Q: The target is a DUF1987 domain-containing protein from a Flavobacteriales bacterium.

Target sequence: MEAINIKATRNTPAIRFDPVAHTFLLVGNSIPENAGEFYGPVISMIKDNMPALPDGTSFIFCLPYFNSSSLKAVYLLLTEIKSGMERGKKFDLVWHVEEEDDFMTEAAETFTEMTDLEFIFKTGLIEA

Starting nanobody, numbered sequentially along the chain: EVQLVESGGGLVQAGGSLRLSCVASGITLSNKRQAWYRQPPGNERDWVATIFRDAPISADSVKGRFTVSRDNAKNTLYLQMNSLEPEDTATYYCWDRRSSIWGQGTLVTVSS

Structure prediction before any mutation:
Amino acid sequence: MEAINIKATRNTPAIRFDPVAHTFLLVGNSIPENAGEFYGPVISMIKDNMPALPDGTSFIFCLPYFNSSSLKAVYLLLTEIKSGMERGKKFDLVWHVEEEDDFMTEAAETFTEMTDLEFIFKTGLIEA
Amino acid sequence: EVQLVESGGGLVQAGGSLRLSCVASGITLSNKRQAWYRQPPGNERDWVATIFRDAPISADSVKGRFTVSRDNAKNTLYLQMNSLEPEDTATYYCWDRRSSIWGQGTLVTVSS
Repeated sequence: MEAINIKATRNTPAIRFDPVAHTFLLVGNSIPENAGEFYGPVISMIKDNMPALPDGTSFIFCLPYFNSSSLKAVYLLLTEIKSGMERGKKFDLVWHVEEEDDFMTEAAETFTEMTDLEFIFKTGLIEA
Repeated sequence: EVQLVESGGGLVQAGGSLRLSCVASGITLSNKRQAWYRQPPGNERDWVATIFRDAPISADSVKGRFTVSRDNAKNTLYLQMNSLEPEDTATYYCWDRRSSIWGQGTLVTVSS
């Protein structure tokens, strides 16, 4: 899969894919005006390139805040990842939360419950 | 004592609609996370819809047909179910994250 390097803005997270390290990062606050327009190309790229993603690819999430349209978009992204894993891909899924941050902790749990994915939870914010 | 009480289930013909209610006592639902799950006969409990604070989201299997909502003044969670199909036959459960409490369930039967 080709490299992705979307820089964070005031309202949108950073999205990066490193084709050498095989790491996908989604990091930052997500309050886009149009979540479908922002996330749609990334979701499509993962879906279309799923056969080319090697086992051991890491998907790393750090979302201190997000709006309701981003909730749906991130859920759709996770369902593409889940579909690949159901077809035999072995990915590492990591979710960063801040200790005592109810929003981040509940959001990570909500995505876990909605998808049945097994996330490794890590404490501490990260930057892209 | 914390309780969640589901109601509104029943027998309905395919294509019909039902609105389920879940009344909470002993806890406040506002600005928190609640969900609806369902257990079809002889099967495991499946996620149906979640409200995360004020943001609703539904499972793909019911997308566009079922909508979760919450009336904070009545401390009540709702599930609006439209275009019902026989495959929607199940016991529907309300769940609240903070209390980790389930309701006792309300049976929905959709006949062909």

A: All structures here, and all verdicts on whether binding rises, falls or holds, come from computation rather than measurement.

Q: The first trial combines R33→E in the binder's CDR1 with F52→L in CDR2. R33 forms salt bridges with the target's E109 and E113 and hydrogen-bonds to T110 and the E106 backbone. F52 rests against the target's F66, F103, E106, A107 and T110. What happens?

A: The predicted effect is negative, and no reliable binding arrangement emerges. Glutamate may be repelled by the acidic surface and leucine may underfill the ring's site, but their effects cannot be separated.

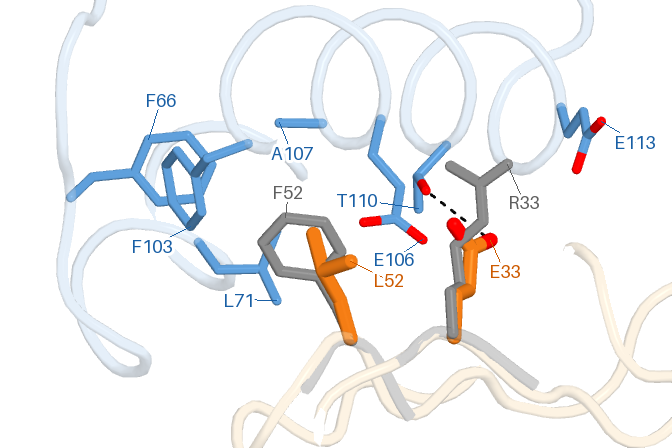
R33→E and F52→L near target residues F103, E106 and E113, with old side chains gray, new ones orange and the target's residues blue. Each close-up shows one of several predicted models, with close polar atoms joined by dashes; the text goes by what most predictions agree on, which may be fewer bonds.

Q: What about R53→I in CDR2, where the arginine lies against the target's F103?

A: It is predicted to weaken binding, and the placement becomes uncertain. In this setting, the shorter isoleucine may be unable to replace arginine's contact.

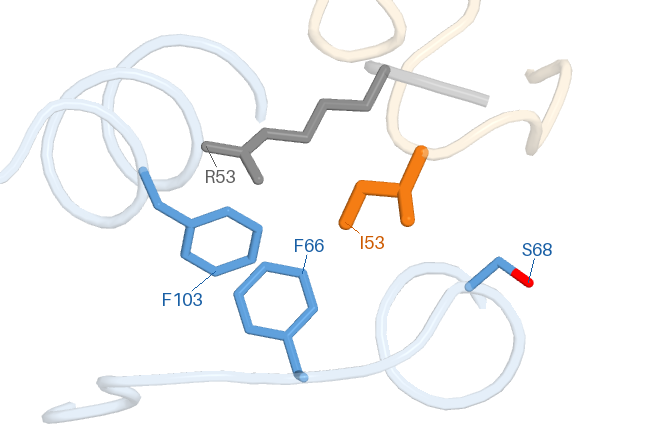
R53→I beside target residues F66, S68 and F103.

Q: Next, F52→I accompanies W95→Q in CDR3. F52 occupies the patch around the target's F66 and F103, and W95 touches the target's E113.

A: The pair has a negative predicted effect and yields no dependable model of the complex. Losing either aromatic surface could be responsible.

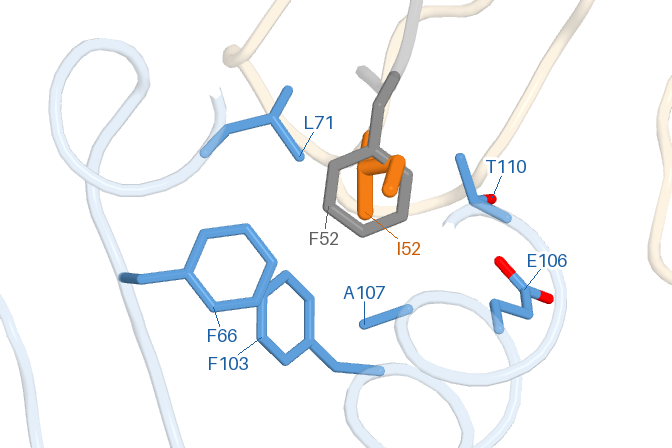
F52→I among target residues F66, F103 and A107.

Q: I57 in CDR2 nestles against the target's L71, K72, Y75 and M114. How does I57→K fare?

A: It is predicted to weaken binding, with no clear docking position. Lysine probably brings an unwelcome charge into a largely hydrophobic patch, next to the target's positive K72.

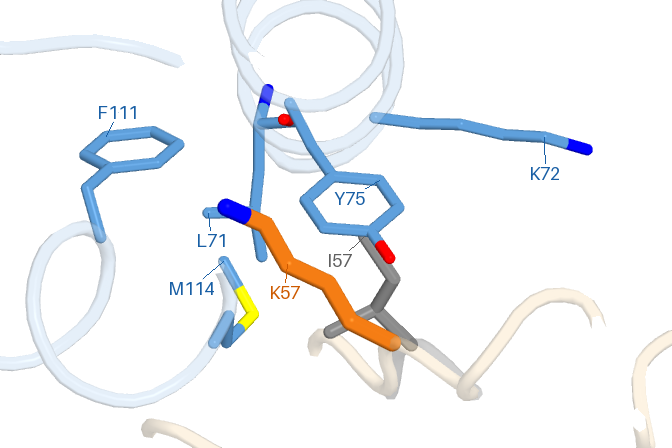
I57→K, laid onto the earlier pose, near target residues L71, K72, Y75 and M114.

Q: And R97→K in CDR3, where arginine forms a salt bridge with the target's E109?

A: Predicted binding is essentially unchanged. Lysine only grazes the target's E109, suggesting that this bridge matters little in the present arrangement. The starting design remains the parent sequence.

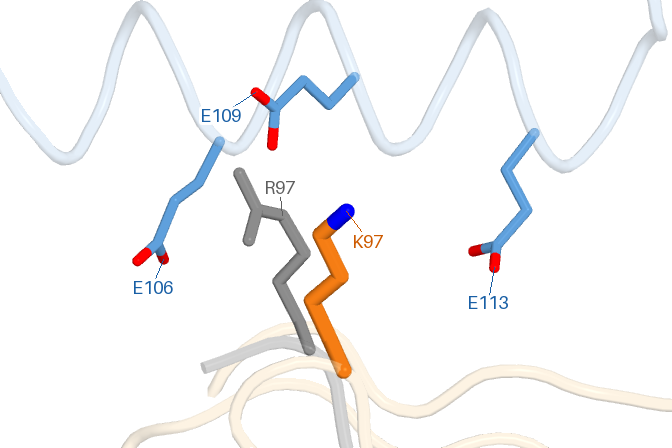
R97→K near target residues E106, E109 and E113.

Q: Suppose R33→Q is paired with F52→L, altering the binder's links to the target's E109 and E113 and its ring against F66 and F103.

A: The predicted effect is negative, without a trustworthy pose. Glutamine is neutral, so charge repulsion cannot explain both F52→L trials. The shared leucine is a suspect, though it is not isolated.

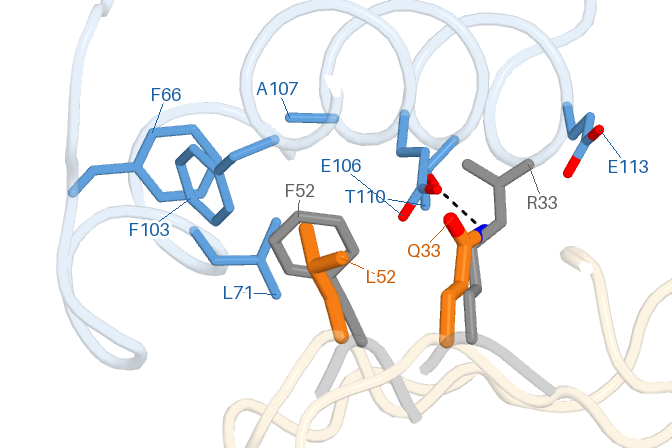
R33→Q and F52→L near target residues F66, F103, E106 and E113.

Q: What does F52→R do alone, replacing the ring that meets the target's F103 and A107?

A: It is predicted to weaken binding and leaves the complex poorly defined. Despite the glutamates nearby, this site appears to prefer a nonpolar ring.

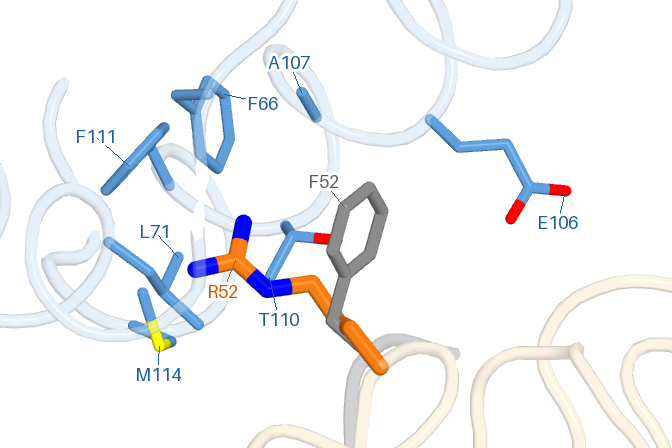
F52→R, laid onto the earlier pose, among target residues F66, L71, E106 and A107.

Q: R33→S replaces the arginine that contacts the target's E106, E109, T110 and E113. What is the outcome?

A: The predicted effect is strongly positive. Serine sits against the target's E106, the binder's R97 gains a salt bridge to that glutamate, and the binder's T50 reaches the target's M114. Arginine may have crowded the interface despite its complementary charge. This variant becomes the parent sequence.

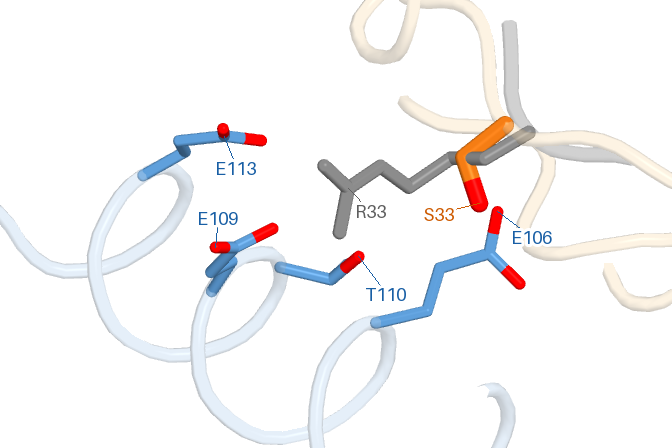
R33→S near target residues E106, E109, T110 and E113.

Q: On that background come R53→I and, in CDR3, S100→K. R53 now touches the target's F103 and pairs with E106, while S100 has no lasting contact.

A: Together they are predicted to strengthen binding, and both enter the parent sequence. I53 lies against the target's F66, N67 and L71, and K100 forms a salt bridge with the target's E109. The binder's framework residues Y37 and W47 engage the target's E113, although W47 leaves the target's Y75 and R97 loses its bridge to E106.

Since R53→I alone is unfavorable in the starting design, it may depend on S33 or K100. The lysine could also supply the gain itself.

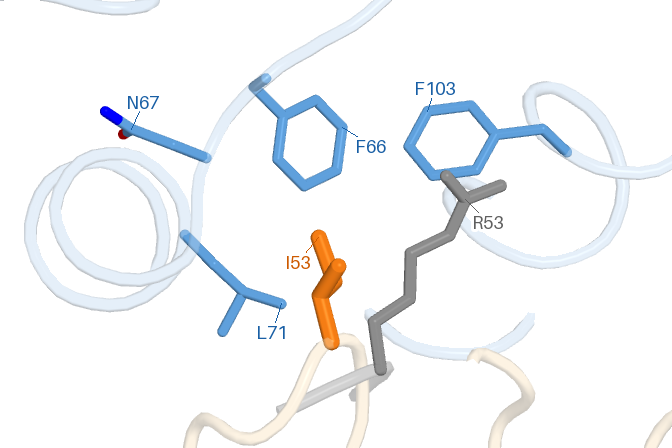
R53→I, with the old binder laid onto the new pose, near target residues F66, N67, L71 and F103.

Q: The binder's S33 now sits against the target's E106 and T110, hydrogen-bonding to both, with a backbone bond in the case of E106. What does S33→N do?

A: It is predicted to weaken binding sharply. Asparagine keeps only the bond to the target's T110, and the binder's Y37, W47 and T50 lose contacts with the target's E113. Even modest extra bulk seems to disturb the fit.

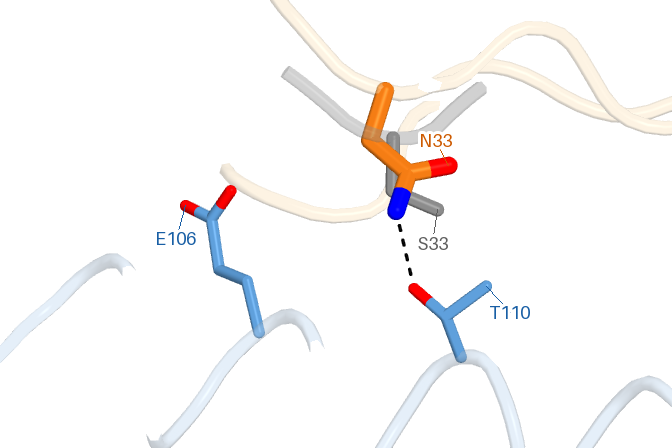
S33→N beside target residues E106 and T110.

Q: How does R97→K fare in this parent sequence, where R97 touches the target's E106 and forms salt bridges with E109 and E113?

A: Here the predicted effect is negative. Lysine retains the bridges but loses the target's E106, while the binder's Y37 and W47 disengage from E113. Arginine's broad, flat tip probably matters more now that it spans the acidic cluster.

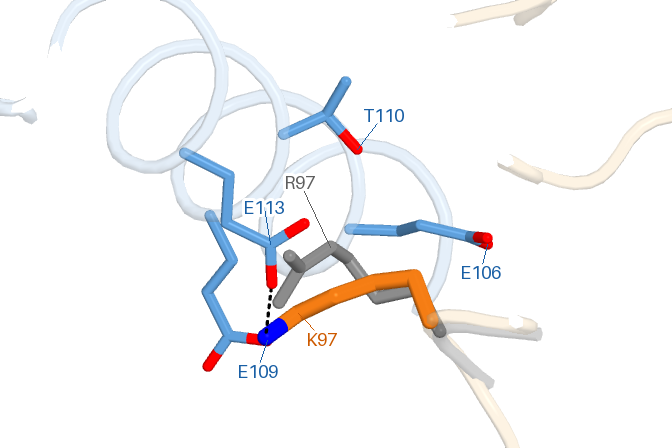
R97→K among target residues E106, E109 and E113.

Q: Consider I53→R with P56→E in CDR2. I53 meets the target's F66, N67 and L71, and P56 only brushes the target's K72.

A: This combination is predicted to weaken binding. R53 returns to the target's F103 and E106, E56 gains no real hold on the target's K72, and the binder's Y37 and W47 lose E113. Either the lost isoleucine contacts or the loss of proline's rigidity could contribute.

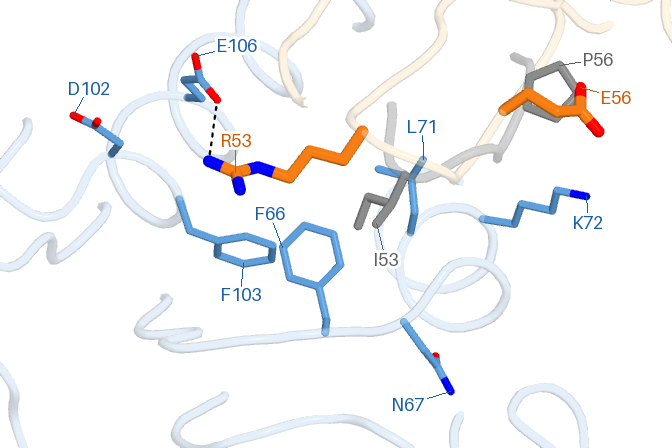
I53→R and P56→E near target residues F66, L71, K72, F103 and E106.

Q: Now S33→T comes with R98→Y in CDR3. S33 bonds to the target's E106 and T110, and R98 forms salt bridges with the target's D102 and E106.

A: The predicted effect is strongly negative. Threonine holds the target's E106 but loses T110, and tyrosine finds no stable partner. The missing charge and threonine's extra methyl group are both plausible causes.

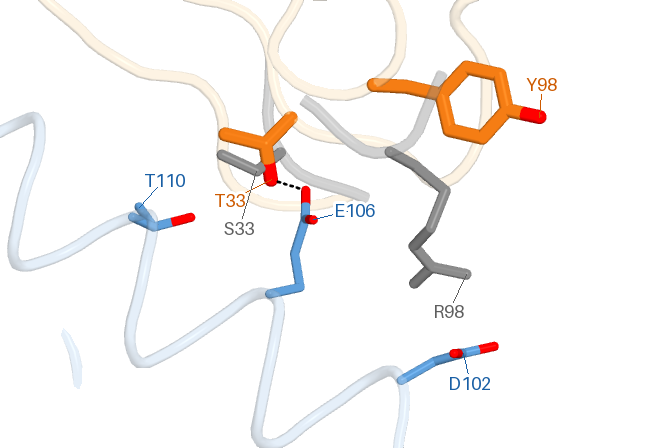
S33→T and R98→Y near target residues D102, E106 and T110.

Q: What about T50→S with F52→Y in CDR2? T50 hydrogen-bonds to the target's E113 and touches M114, while F52 is surrounded by the target's F66, L71, F103, E106, A107 and T110.

A: They are predicted to weaken binding greatly, and no convincing pose remains. Tyrosine's hydroxyl may not fit the ring's site, or T50's methyl group may be missed.

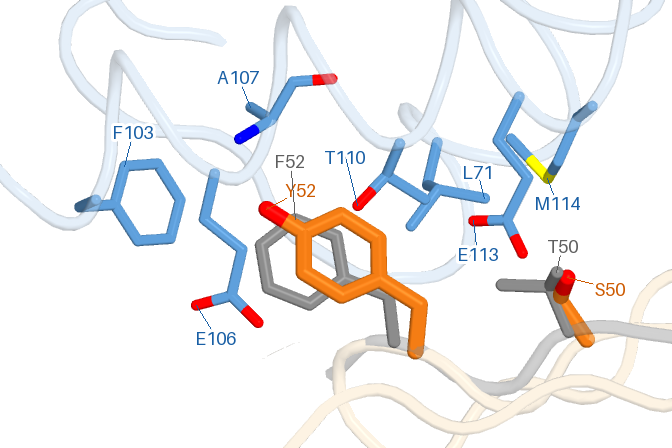
T50→S and F52→Y near target residues L71, F103, E113 and M114.

Q: Another trial joins S33→N to I57→F. S33 bonds to the target's E106 and T110, and I57 contacts the target's L71, K72, Y75 and M114.

A: The predicted effect is negative. N33 again loses the target's E106, while F57 keeps isoleucine's partners. The drop is milder than with S33→N alone, hinting that position 57 tolerates a larger hydrophobic residue.

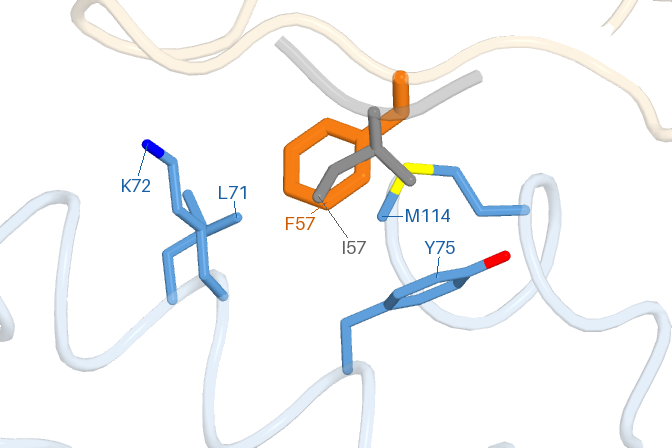
I57→F against target residues L71, K72, Y75 and M114.

Q: And S33→H, at the same spot against the target's E106 and T110?

A: It is predicted to weaken binding severely, with no reliable placement. The ring is probably too large for the space serine occupies.

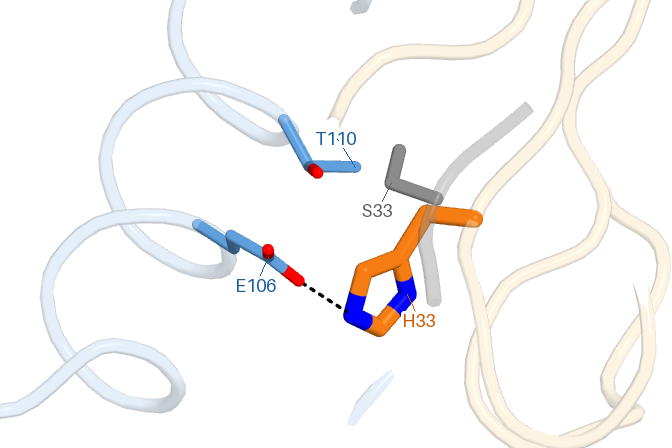
S33→H beside target residues E106 and T110.

Q: Take I57→R with R97→E. I57 covers the patch around the target's L71 and Y75, and R97 pairs with the target's E109 and E113.

A: The predicted effect is strongly negative, and the binder shifts. R57 moves to the target's E106, E109 and E113, E97 ends up beside the target's like-charged D102, and the binder's S33 loses its contacts. Both replacements appear mismatched to their original surroundings, and the new salt bridges do not compensate.

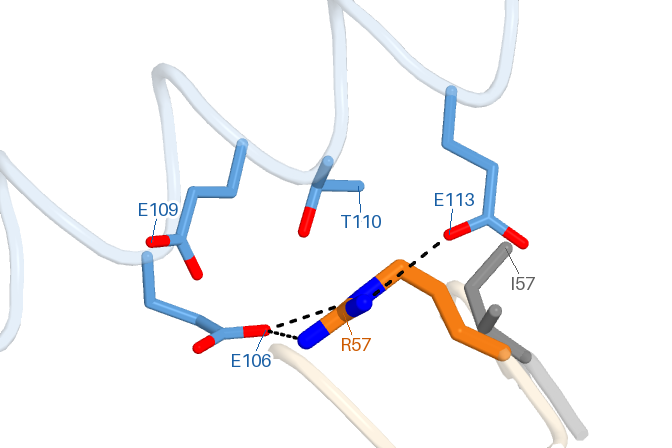
I57→R, with the old binder laid onto the new pose, near target residues E106, E109, T110 and E113.

Q: What follows from A55→H in CDR2 with R98→H? A55 touches the target's S68, L71 and K72, and R98 pairs with the target's D102 and E106.

A: A large weakening of binding is predicted. H55 keeps only the target's S68, and H98 makes no persistent contact. Histidine may be too bulky at 55, too short and weakly charged at 98, or both.

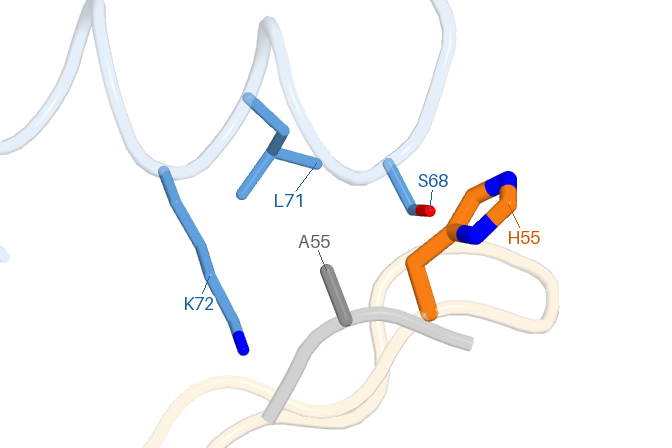
A55→H near target residues S68, L71 and K72.

Q: The binder's W95 now makes only glancing contact with the target's E113. What does W95→T do?

A: Its predicted effect is strongly negative. Threonine has no consistent target contact, and the binder's Y37, W47 and T50 lose contacts with the target's E113. W95's own contact hardly explains this, so it may support the surrounding binder residues.

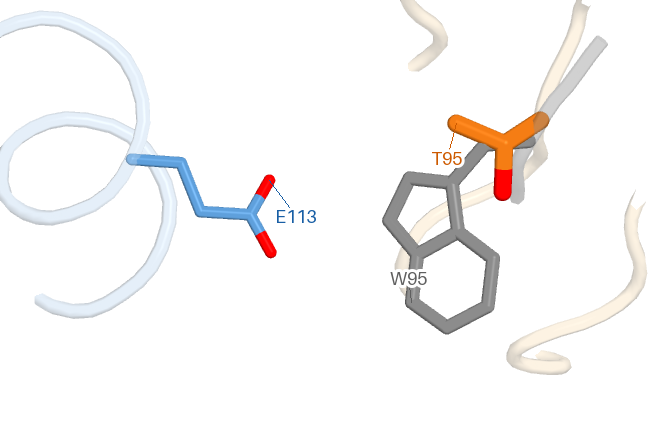
W95→T near target residue E113.

Q: Which design comes out best overall?

A: The one carrying R33→S, R53→I and S100→K. It is predicted to bind far better than the starting design, with a confidently modelled interface.

Its sequence is: EVQLVESGGGLVQAGGSLRLSCVASGITLSNKSQAWYRQPPGNERDWVATIFIDAPISADSVKGRFTVSRDNAKNTLYLQMNSLEPEDTATYYCWDRRSKIWGQGTLVTVSS

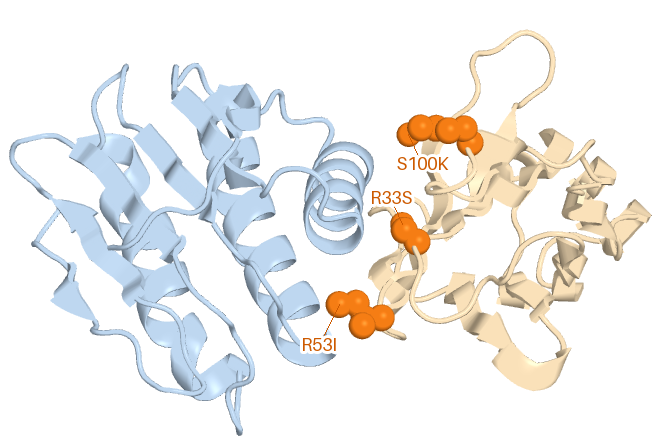
The whole final complex, with the target pale blue, the binder pale orange and side chains that differ from the start as orange spheres.

Q: What does this target want from a binder?

A: The predictions favor hydrophobic side chains in CDR2: F52 against the target's F66, L71, F103 and A107, and I57 against its L71, Y75 and M114. Alongside them, the binder's I53 and small A55 fit in the best design, though neither benefit is isolated.

For the target's acidic D102, E106, E109 and E113, they favor positive charge in CDR3, through R97, R98 and probably K100. Position 33 does best with a small serine that bonds to the target's E106 and T110. The binder's Y37, W47 and T50 gather around the target's E113 and M114, apparently supported by W95.

They argue against bulk at binder position 33, charge at 52 or 57, replacing the arginines at 97 and 98, and shrinking W95.